Engineer: An arginine on a helix, with leucines beside it, marks the site on this target, a DNA alkylation repair enzyme from Streptococcus. The binder is a nanobody, numbered sequentially, as is the target.

Target: MDLFLSLERKFKAASDKEVSKQQEAYLRHHFKCYGIKSPERRMLYKELIKAAKRQAKIDWQLLDKCWQSDYREYHHFVLDYLLAMSQFLTYNDCSRLEFYARHQQWWDSIDVLTKIFGNLSLKDDKVMNLLSEWSLDQDFWMRRLAIEHQLGFKEKTNTDILSLFILRNTGSQEFFINKAIGWALRDYSKYNKVWVKDFISNHCDELSTLSIREGSKYL

Starting nanobody: QVQLQESGGGLVQPGGSLRLSCAASGFTISTYETSWVRQAPGEGREWVSSIIRKGGPTYYADSVKGRFTIARDNVKNTLYLLMDSLKSDDTAVYYCARVPRSGSGNISWGQGTQVTVSS

The predicted pose of the binder on its target:
């Protein structure tokens, strides 16, 4: 059975022109959309993902084909699939995951891949070598991924790594980088306000005004 | 014109110590992040330690925390890595690097110095 064709039939049947127009505008026209809202989209492939979990096997050929599509619903399927299968991912999968991170880039895909790599970094110390390289990458989406990989870590946050990856990226003119810095600081401040307050105070001359404003939201 | 020259590598027994030096020329070492990165045979590069410009916060990979110390001598324009309690896993070529500001541009690398930890 060709699961890609099965997904395509489901997506086409659920498509809605007005939702497509709204979603494409929201994504700044970087991607085509069939026009399927997230709850319905997830229902369309719920059983496919359940079957993959039961088999404990990632269908990389299917995921690759979906990732190459022009339609964003396939990309969201890949991301939802990989999150659901996260316990089965290992360091050896990082080259394939890097391919996804470097293609079809927008904040919506990068921020999900951030969670996937964050989970991997807690399982295998070798993942940190990749993230450290990406914190200096020419591609700012990879730098954003690195800065954000500890979102939600709370007490598991390595503050030395958080500090280092942020400081490597101060001075950037890229909105998405300065926003990522702000988000990482804001998120950690929910757990440790004192650390974040001290960090911002010590580095305010290098942090962008956007990063300071976003990072200080709960201080 | 930017140059980084490492020295101080060698053969040492497990539990031993070494001090690596990196002489910098063509730039003022205190105005950039400078780092130690190592590469074991058949492996990718592994970040070891960094010292940030001005004020000098220091950072270490978990694998070397508590055993390695990065230091900078601004008068001699030299970066150091003091390595204690060496293990066989520390065997690698150690490179000194100057990290570009703002995450853009190219890292400047030294030529490397071999550290071998063997009984």
């Amino acid at each position: 059975m060709d699961l890609f064709l099965s997904l395509e039939r489901k997506f086409k049947a659920a498509s809605d022109k007005e939702v497509s127009k709204q979603q494409e505008a929201y994504l700044r026209h970087h991607f085509k959309c069939y026009g399927i809202k997230s709850p319905e989209r997830r229902m369309l492939y719920k059983e496919l993902i359940k079957a993959a979990k039961r088999q404990a096997k990632i269908d990389w050929q299917l995921l690759d084909k979906c990732w190459q599509s022009d339609y964003r619903e396939y990309h969201h399927f890949v991301l939802d699939y990989l999150l659901a299968m996260s316990q089965f991912l290992t360091y050896n999968d990082c080259s394939r995951l890097e391919f996804y991170a470097r293609h079809q880039q927008w904040w919506d895909s990068i921020d999900v891949l951030t969670k996937i790599f964050g989970n991997l970094s807690l399982k295998d110390d070798k993942v940190m070598n990749l993230l450290s390289e990406w914190s200096l990458d020419q591609d700012f989406w990879m730098r954003r991924l690195a800065i954000e990989h500890q979102l939600g870590f709370k007490e598991k946050t390595n503050t030395d790594i958080l500090s280092l990856f942020i400081l490597r990226n101060t001075g950037s003119q890229e909105f998405f980088i300065n926003k990522a810095i702000g988000w990482a600081l804001r998120d950690y401040s929910k757990y440790n306000k004192v650390w974040v307050k001290d960090f911002i105070s010590n580095h305010c001359d290098e942090l962008s005004t956007l990063s300071i404003r976003e990072g200080s939201k709960y201080l | 014109q930017v140059q980084l020259q490492e020295s101080g590598g060698g053969l040492v027994q497990p539990g031993g110590s070494l001090r690596l030096s990196c002489a910098a020329s063509g730039f003022t070492i205190s105005t950039y992040e400078t780092s130690w990165v190592r590469q074991a045979p058949g492996e990718g590069r592994e970040w070891v330690s960094s010292i940030i410009r001005k004020g000098g916060p220091t950072y270490y990979a978990d694998s070397v925390k508590g055993r390695f110390t990065i230091a900078r001598d601004n008068v001699k324009n030299t970066l150091y890595l003091l390595m204690d309690s060496l293990k066989s896993d520390d065997t690698a070529v150690y490179y000194c690097a100057r990290v570009p500001r703002s995450g853009s541009g190219n890292i400047s690398w030294g030529q490397g110095t071999q550290v071998t930890v063997s009984s």

Analyst: All structures and binding effects here are predictions rather than measurements, and they may be mistaken.

Engineer: The binder's E33, in CDR1, forms a salt bridge with that arginine, R168. Is E33->D deleterious to binding?

Analyst: Yes, it is predicted to be deleterious, and the variant has no reliable placement on the target. Aspartate keeps the charge but is one carbon shorter, so reach probably matters.

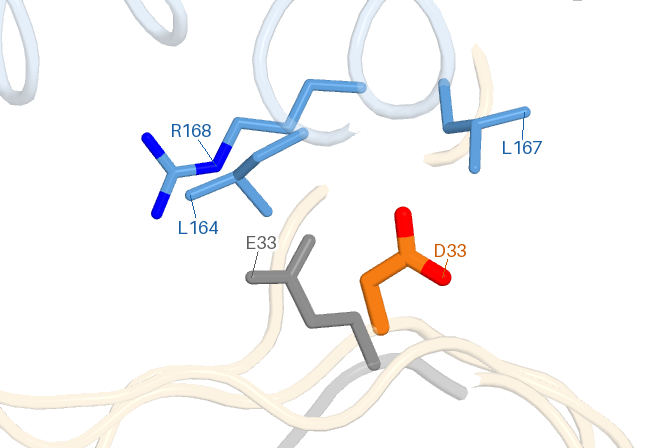
E33->D near target L164, L167 and R168, with the old side chain gray, the new one orange and target residues blue. Throughout, dashed lines are the polar contacts of just the one model drawn; the description keeps to bonds found in a majority of the models.

Engineer: S35, in CDR1, only grazes target R168. What is your best estimate: does S35->R strengthen, weaken or preserve binding?

Analyst: It weakens it, by this estimate, leaving the pose uncertain. A second arginine may crowd and repel R168.

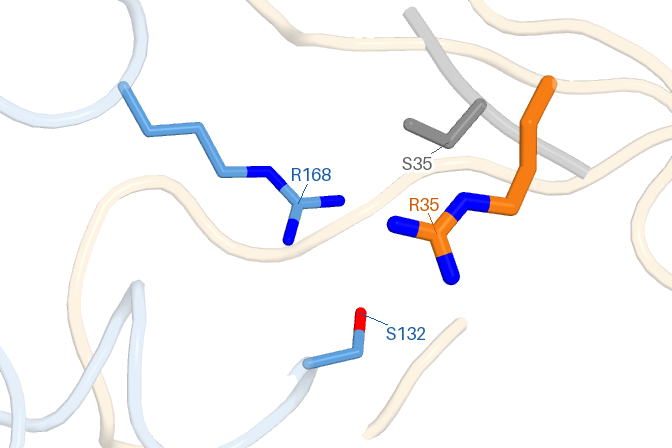
S35->R with target S132 and R168.

Engineer: Back at the binder's salt bridge to R168, does binding go down after E33->L?

Analyst: Yes, predicted binding goes down, and no dependable complex emerges. Leucine presumably fails to replace the charge pairing.

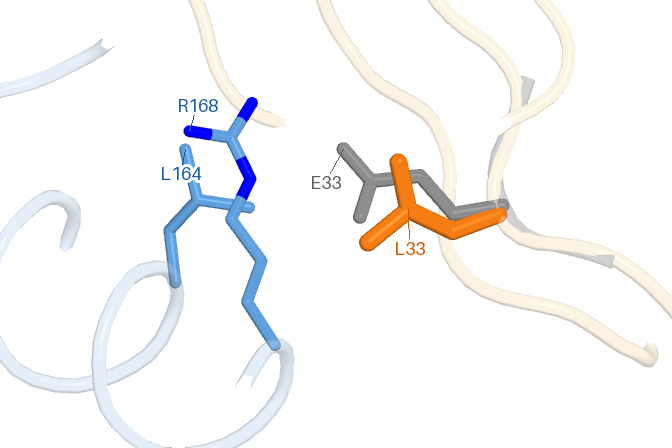
E33->L overlaid on the earlier pose, with target L164 and R168.

Engineer: Say whether E33->T, which puts a hydroxyl in place of that bridging acid, hurts or helps.

Analyst: It hurts in the prediction, with no clear binding mode. Threonine is polar, but probably too short and uncharged to partner R168. The starting nanobody remains the best design so far.

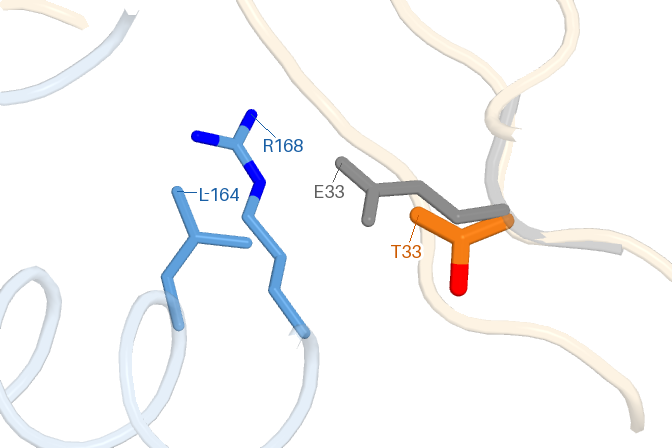
E33->T overlaid on the earlier pose, with target L164 and R168.

Engineer: I52, in CDR2, just brushes target L164. Does I52->M show enhanced affinity over the best design so far?

Analyst: Yes, predicted affinity is greatly enhanced, and the mutation is carried forward. M52 rests against both L164 and L167. Its longer, unbranched side chain seems to reach a hydrophobic patch that isoleucine mostly misses.

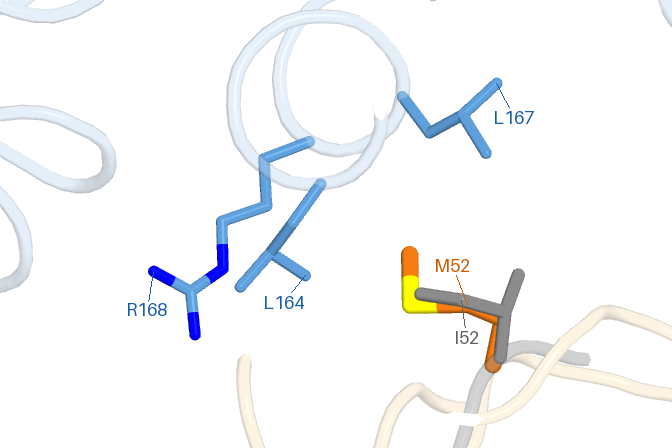
I52->M with target L164, L167 and R168.

Engineer: G103, in CDR3, makes faint contact with target D137, Q138 and R143. Is G103->R deleterious?

Analyst: Yes, severely so, as modelled. R103 hydrogen-bonds to the target's R168 backbone but lies against the like-charged R143, and binder G105 loses its backbone hydrogen bond to Q138. Repulsion and a disturbed loop probably outweigh the new bond.

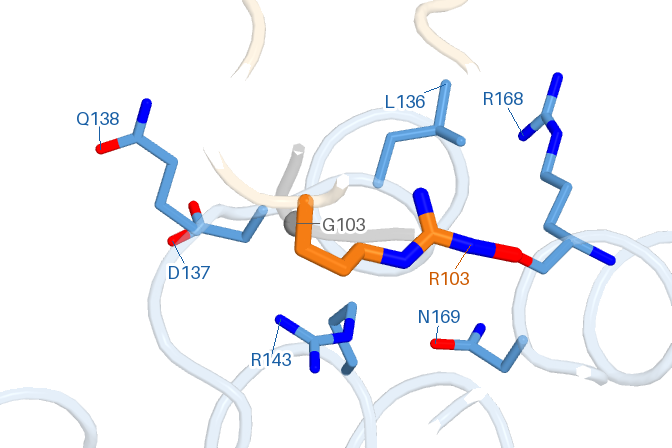
G103->R with target L136, D137, Q138, R143, R168 and N169.

Engineer: With M52 in place, binder E33 both packs against and pairs with target R168. Would E33->S strengthen, weaken or preserve binding?

Analyst: It weakens it sharply, by this estimate, and the placement becomes unreliable. Serine likely supplies neither the packing nor the attraction.

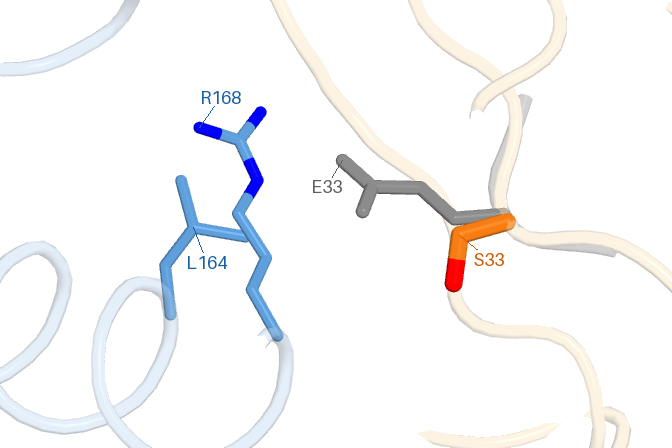
E33->S overlaid on the earlier pose, with target L164 and R168.

Engineer: This round returns to the binder glycine that skims D137, Q138 and R143. Does binding go down after G103->Y?

Analyst: Yes, computed binding goes down. Y103 packs against target R143 and N169, and hydrogen-bonds to N169 and the R168 backbone. However, binder M52 loses its packing with L164, and G105 its bond to Q138. Fitting the ring in apparently costs more than it gains.

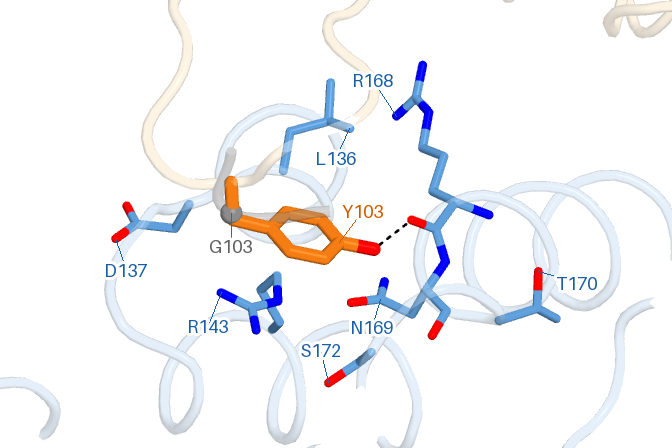
G103->Y with target residues including R143, R168 and N169.

Engineer: Say whether E33->F hurts or helps, with a ring replacing the glutamate paired with target R168.

Analyst: It hurts badly in the prediction, which offers no trustworthy pose. Aromatic rings can stack on arginine, but here that appears no substitute for a salt bridge.

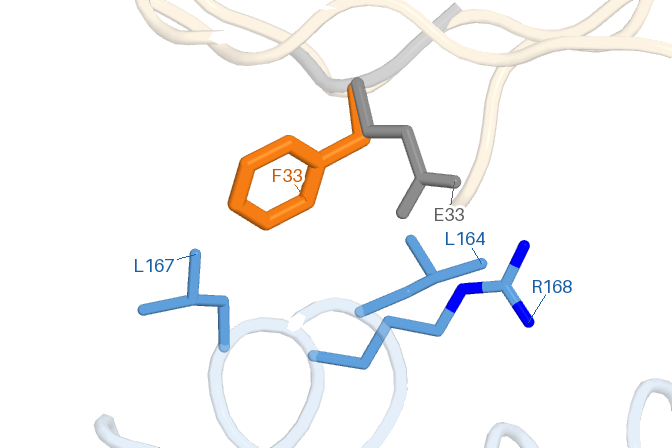
E33->F overlaid on the earlier pose, with target L164, L167 and R168.

Engineer: Y59, in CDR2, lies against target D160, S163 and L164, and hydrogen-bonds to S163. Does Y59->F show enhanced affinity over the best design so far?

Analyst: Yes, modelled affinity is enhanced, so F59 is kept alongside M52. The hydrogen bond goes, but the ring retains all three packing partners and adds target L167. Without the hydroxyl, it may settle more snugly onto the leucines.

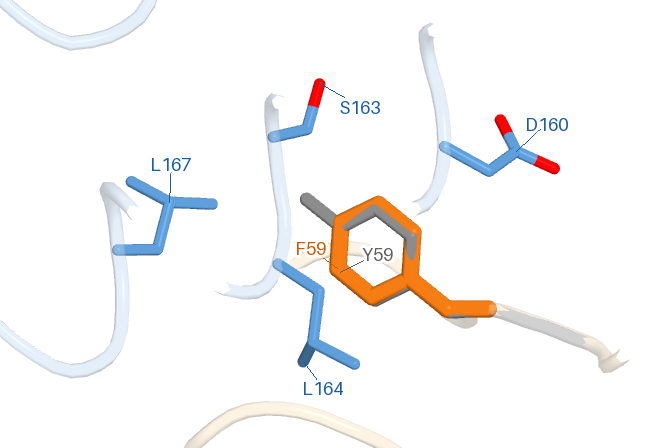
Y59->F with target D160, S163, L164 and L167.

Engineer: Binder E33 still leans on R168 and bridges to it. Is E33->W deleterious?

Analyst: Yes, it is expected to be highly deleterious, and no convincing arrangement appears. Tryptophan removes the charge, and its bulk may add crowding.

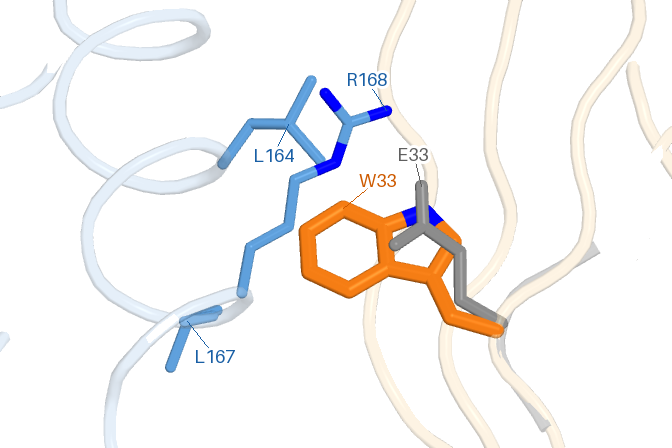
E33->W overlaid on the earlier pose, with target L164, L167 and R168.

Engineer: Binder F59 now covers target D160, S163, L164 and L167. Do you estimate that F59->D strengthens, weakens or preserves binding?

Analyst: It weakens it greatly, by this estimate, with no settled pose. The likely cause is the loss of ring packing, together with a negative charge placed near the acidic D160.

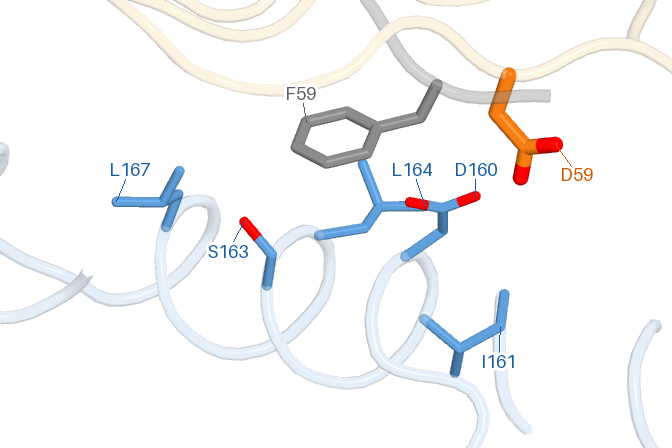
F59->D with target D160, I161, S163, L164 and L167.

Engineer: E33->S comes up again, now replacing R168's partner in the binder carrying I52->M/Y59->F. Does binding go down?

Analyst: Yes, predicted binding falls steeply, and the pose is again uncertain. Better packing nearby does not seem to make the salt bridge dispensable.

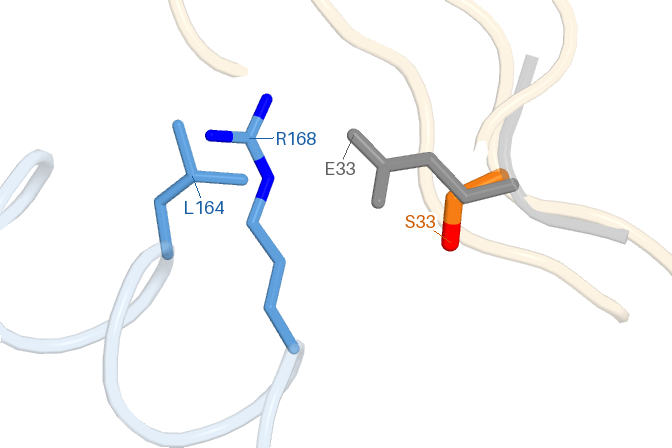
E33->S with target L164 and R168.

Engineer: Binder G103 now lightly contacts target L136, Q138 and R143. Say whether G103->S hurts or helps.

Analyst: Neither: predicted binding is about the same, so glycine stays. S103 only grazes target D137, Q138 and R143. Set beside arginine and tyrosine, this suggests the position tolerates a small side chain.

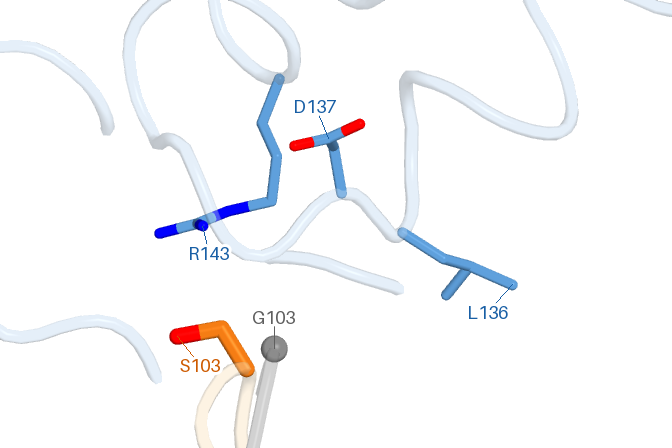
G103->S with target L136, D137 and R143.

Engineer: S50, in CDR2, sits just within reach of target L164 and R168. Does S50->N show enhanced affinity over the best design so far?

Analyst: No, computed affinity is diminished. N50 makes the same marginal contacts. Binder R53 gains a hydrogen bond to target T170, but binder W47 and F59 lose their packing with L164 and L167, respectively. The larger side chain may nudge those rings off the leucines.

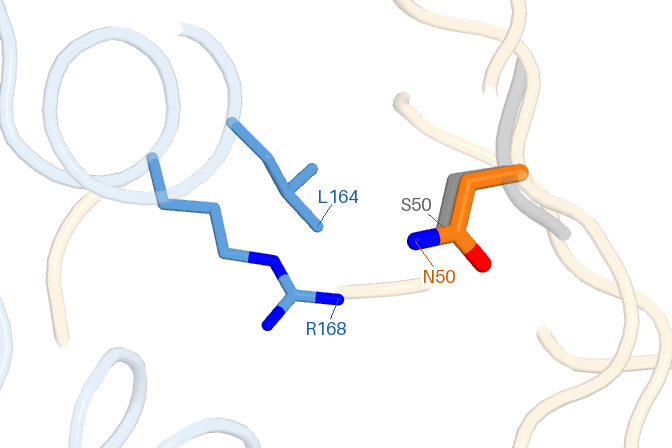
S50->N with target L164 and R168.

Engineer: S102, in CDR3, rests against target G171. Is S102->G deleterious?

Analyst: No, it is predicted to be advantageous, and it is kept. G102 forms a backbone-to-backbone hydrogen bond with target R168, and binder R101 gains a hydrogen bond to the target's T170 backbone. Glycine's small size and flexibility probably let the loop fit closer.

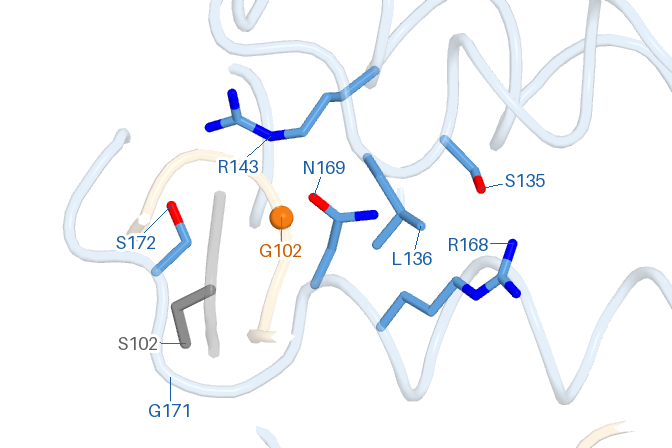
S102->G with target residues including R168, N169 and G171.

Engineer: Which design ranks highest overall?

Analyst: The I52->M/Y59->F/S102->G variant, which has a confidently modelled interface and is predicted to bind far better than the start.

Its sequence: QVQLQESGGGLVQPGGSLRLSCAASGFTISTYETSWVRQAPGEGREWVSSIMRKGGPTFYADSVKGRFTIARDNVKNTLYLLMDSLKSDDTAVYYCARVPRGGSGNISWGQGTQVTVSS

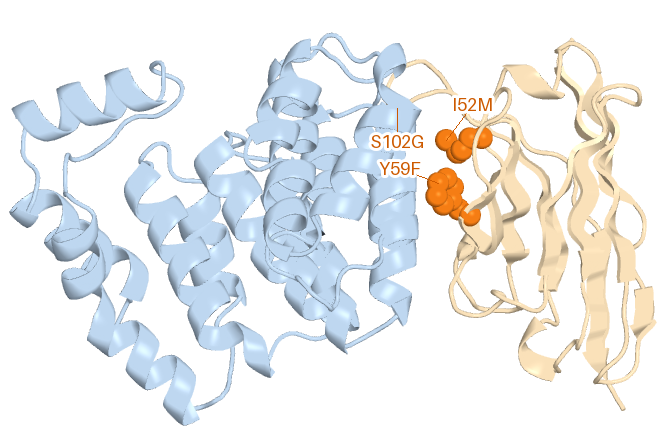
The whole complex, with the target pale blue, the binder pale orange and the side chains changed by I52->M/Y59->F/S102->G as orange spheres.

Engineer: What does this target want from a binder?

Analyst: The predictions favor glutamate at binder position 33, facing target R168. Every replacement tried fares worse, even aspartate, so both charge and length seem to count. They also favor hydrophobic cover for target L164 and L167, from methionine at 52 and phenylalanine at 59, with binder W47 and P57 alongside. In CDR3, they favor glycine at 102 for backbone pairing, and glycine or serine at 103.

Around that core, binder R53 and K65 form modelled salt bridges with target E206 and D160, while binder E46 and V99 pack against N129 and L136. No mutation tests those positions.

The predictions argue against arginine at 35, aspartate at 59, asparagine at 50 and bulky residues at 103. At those last two positions, the variants gain hydrogen bonds but lose existing contacts, and the trade is predicted to weaken binding.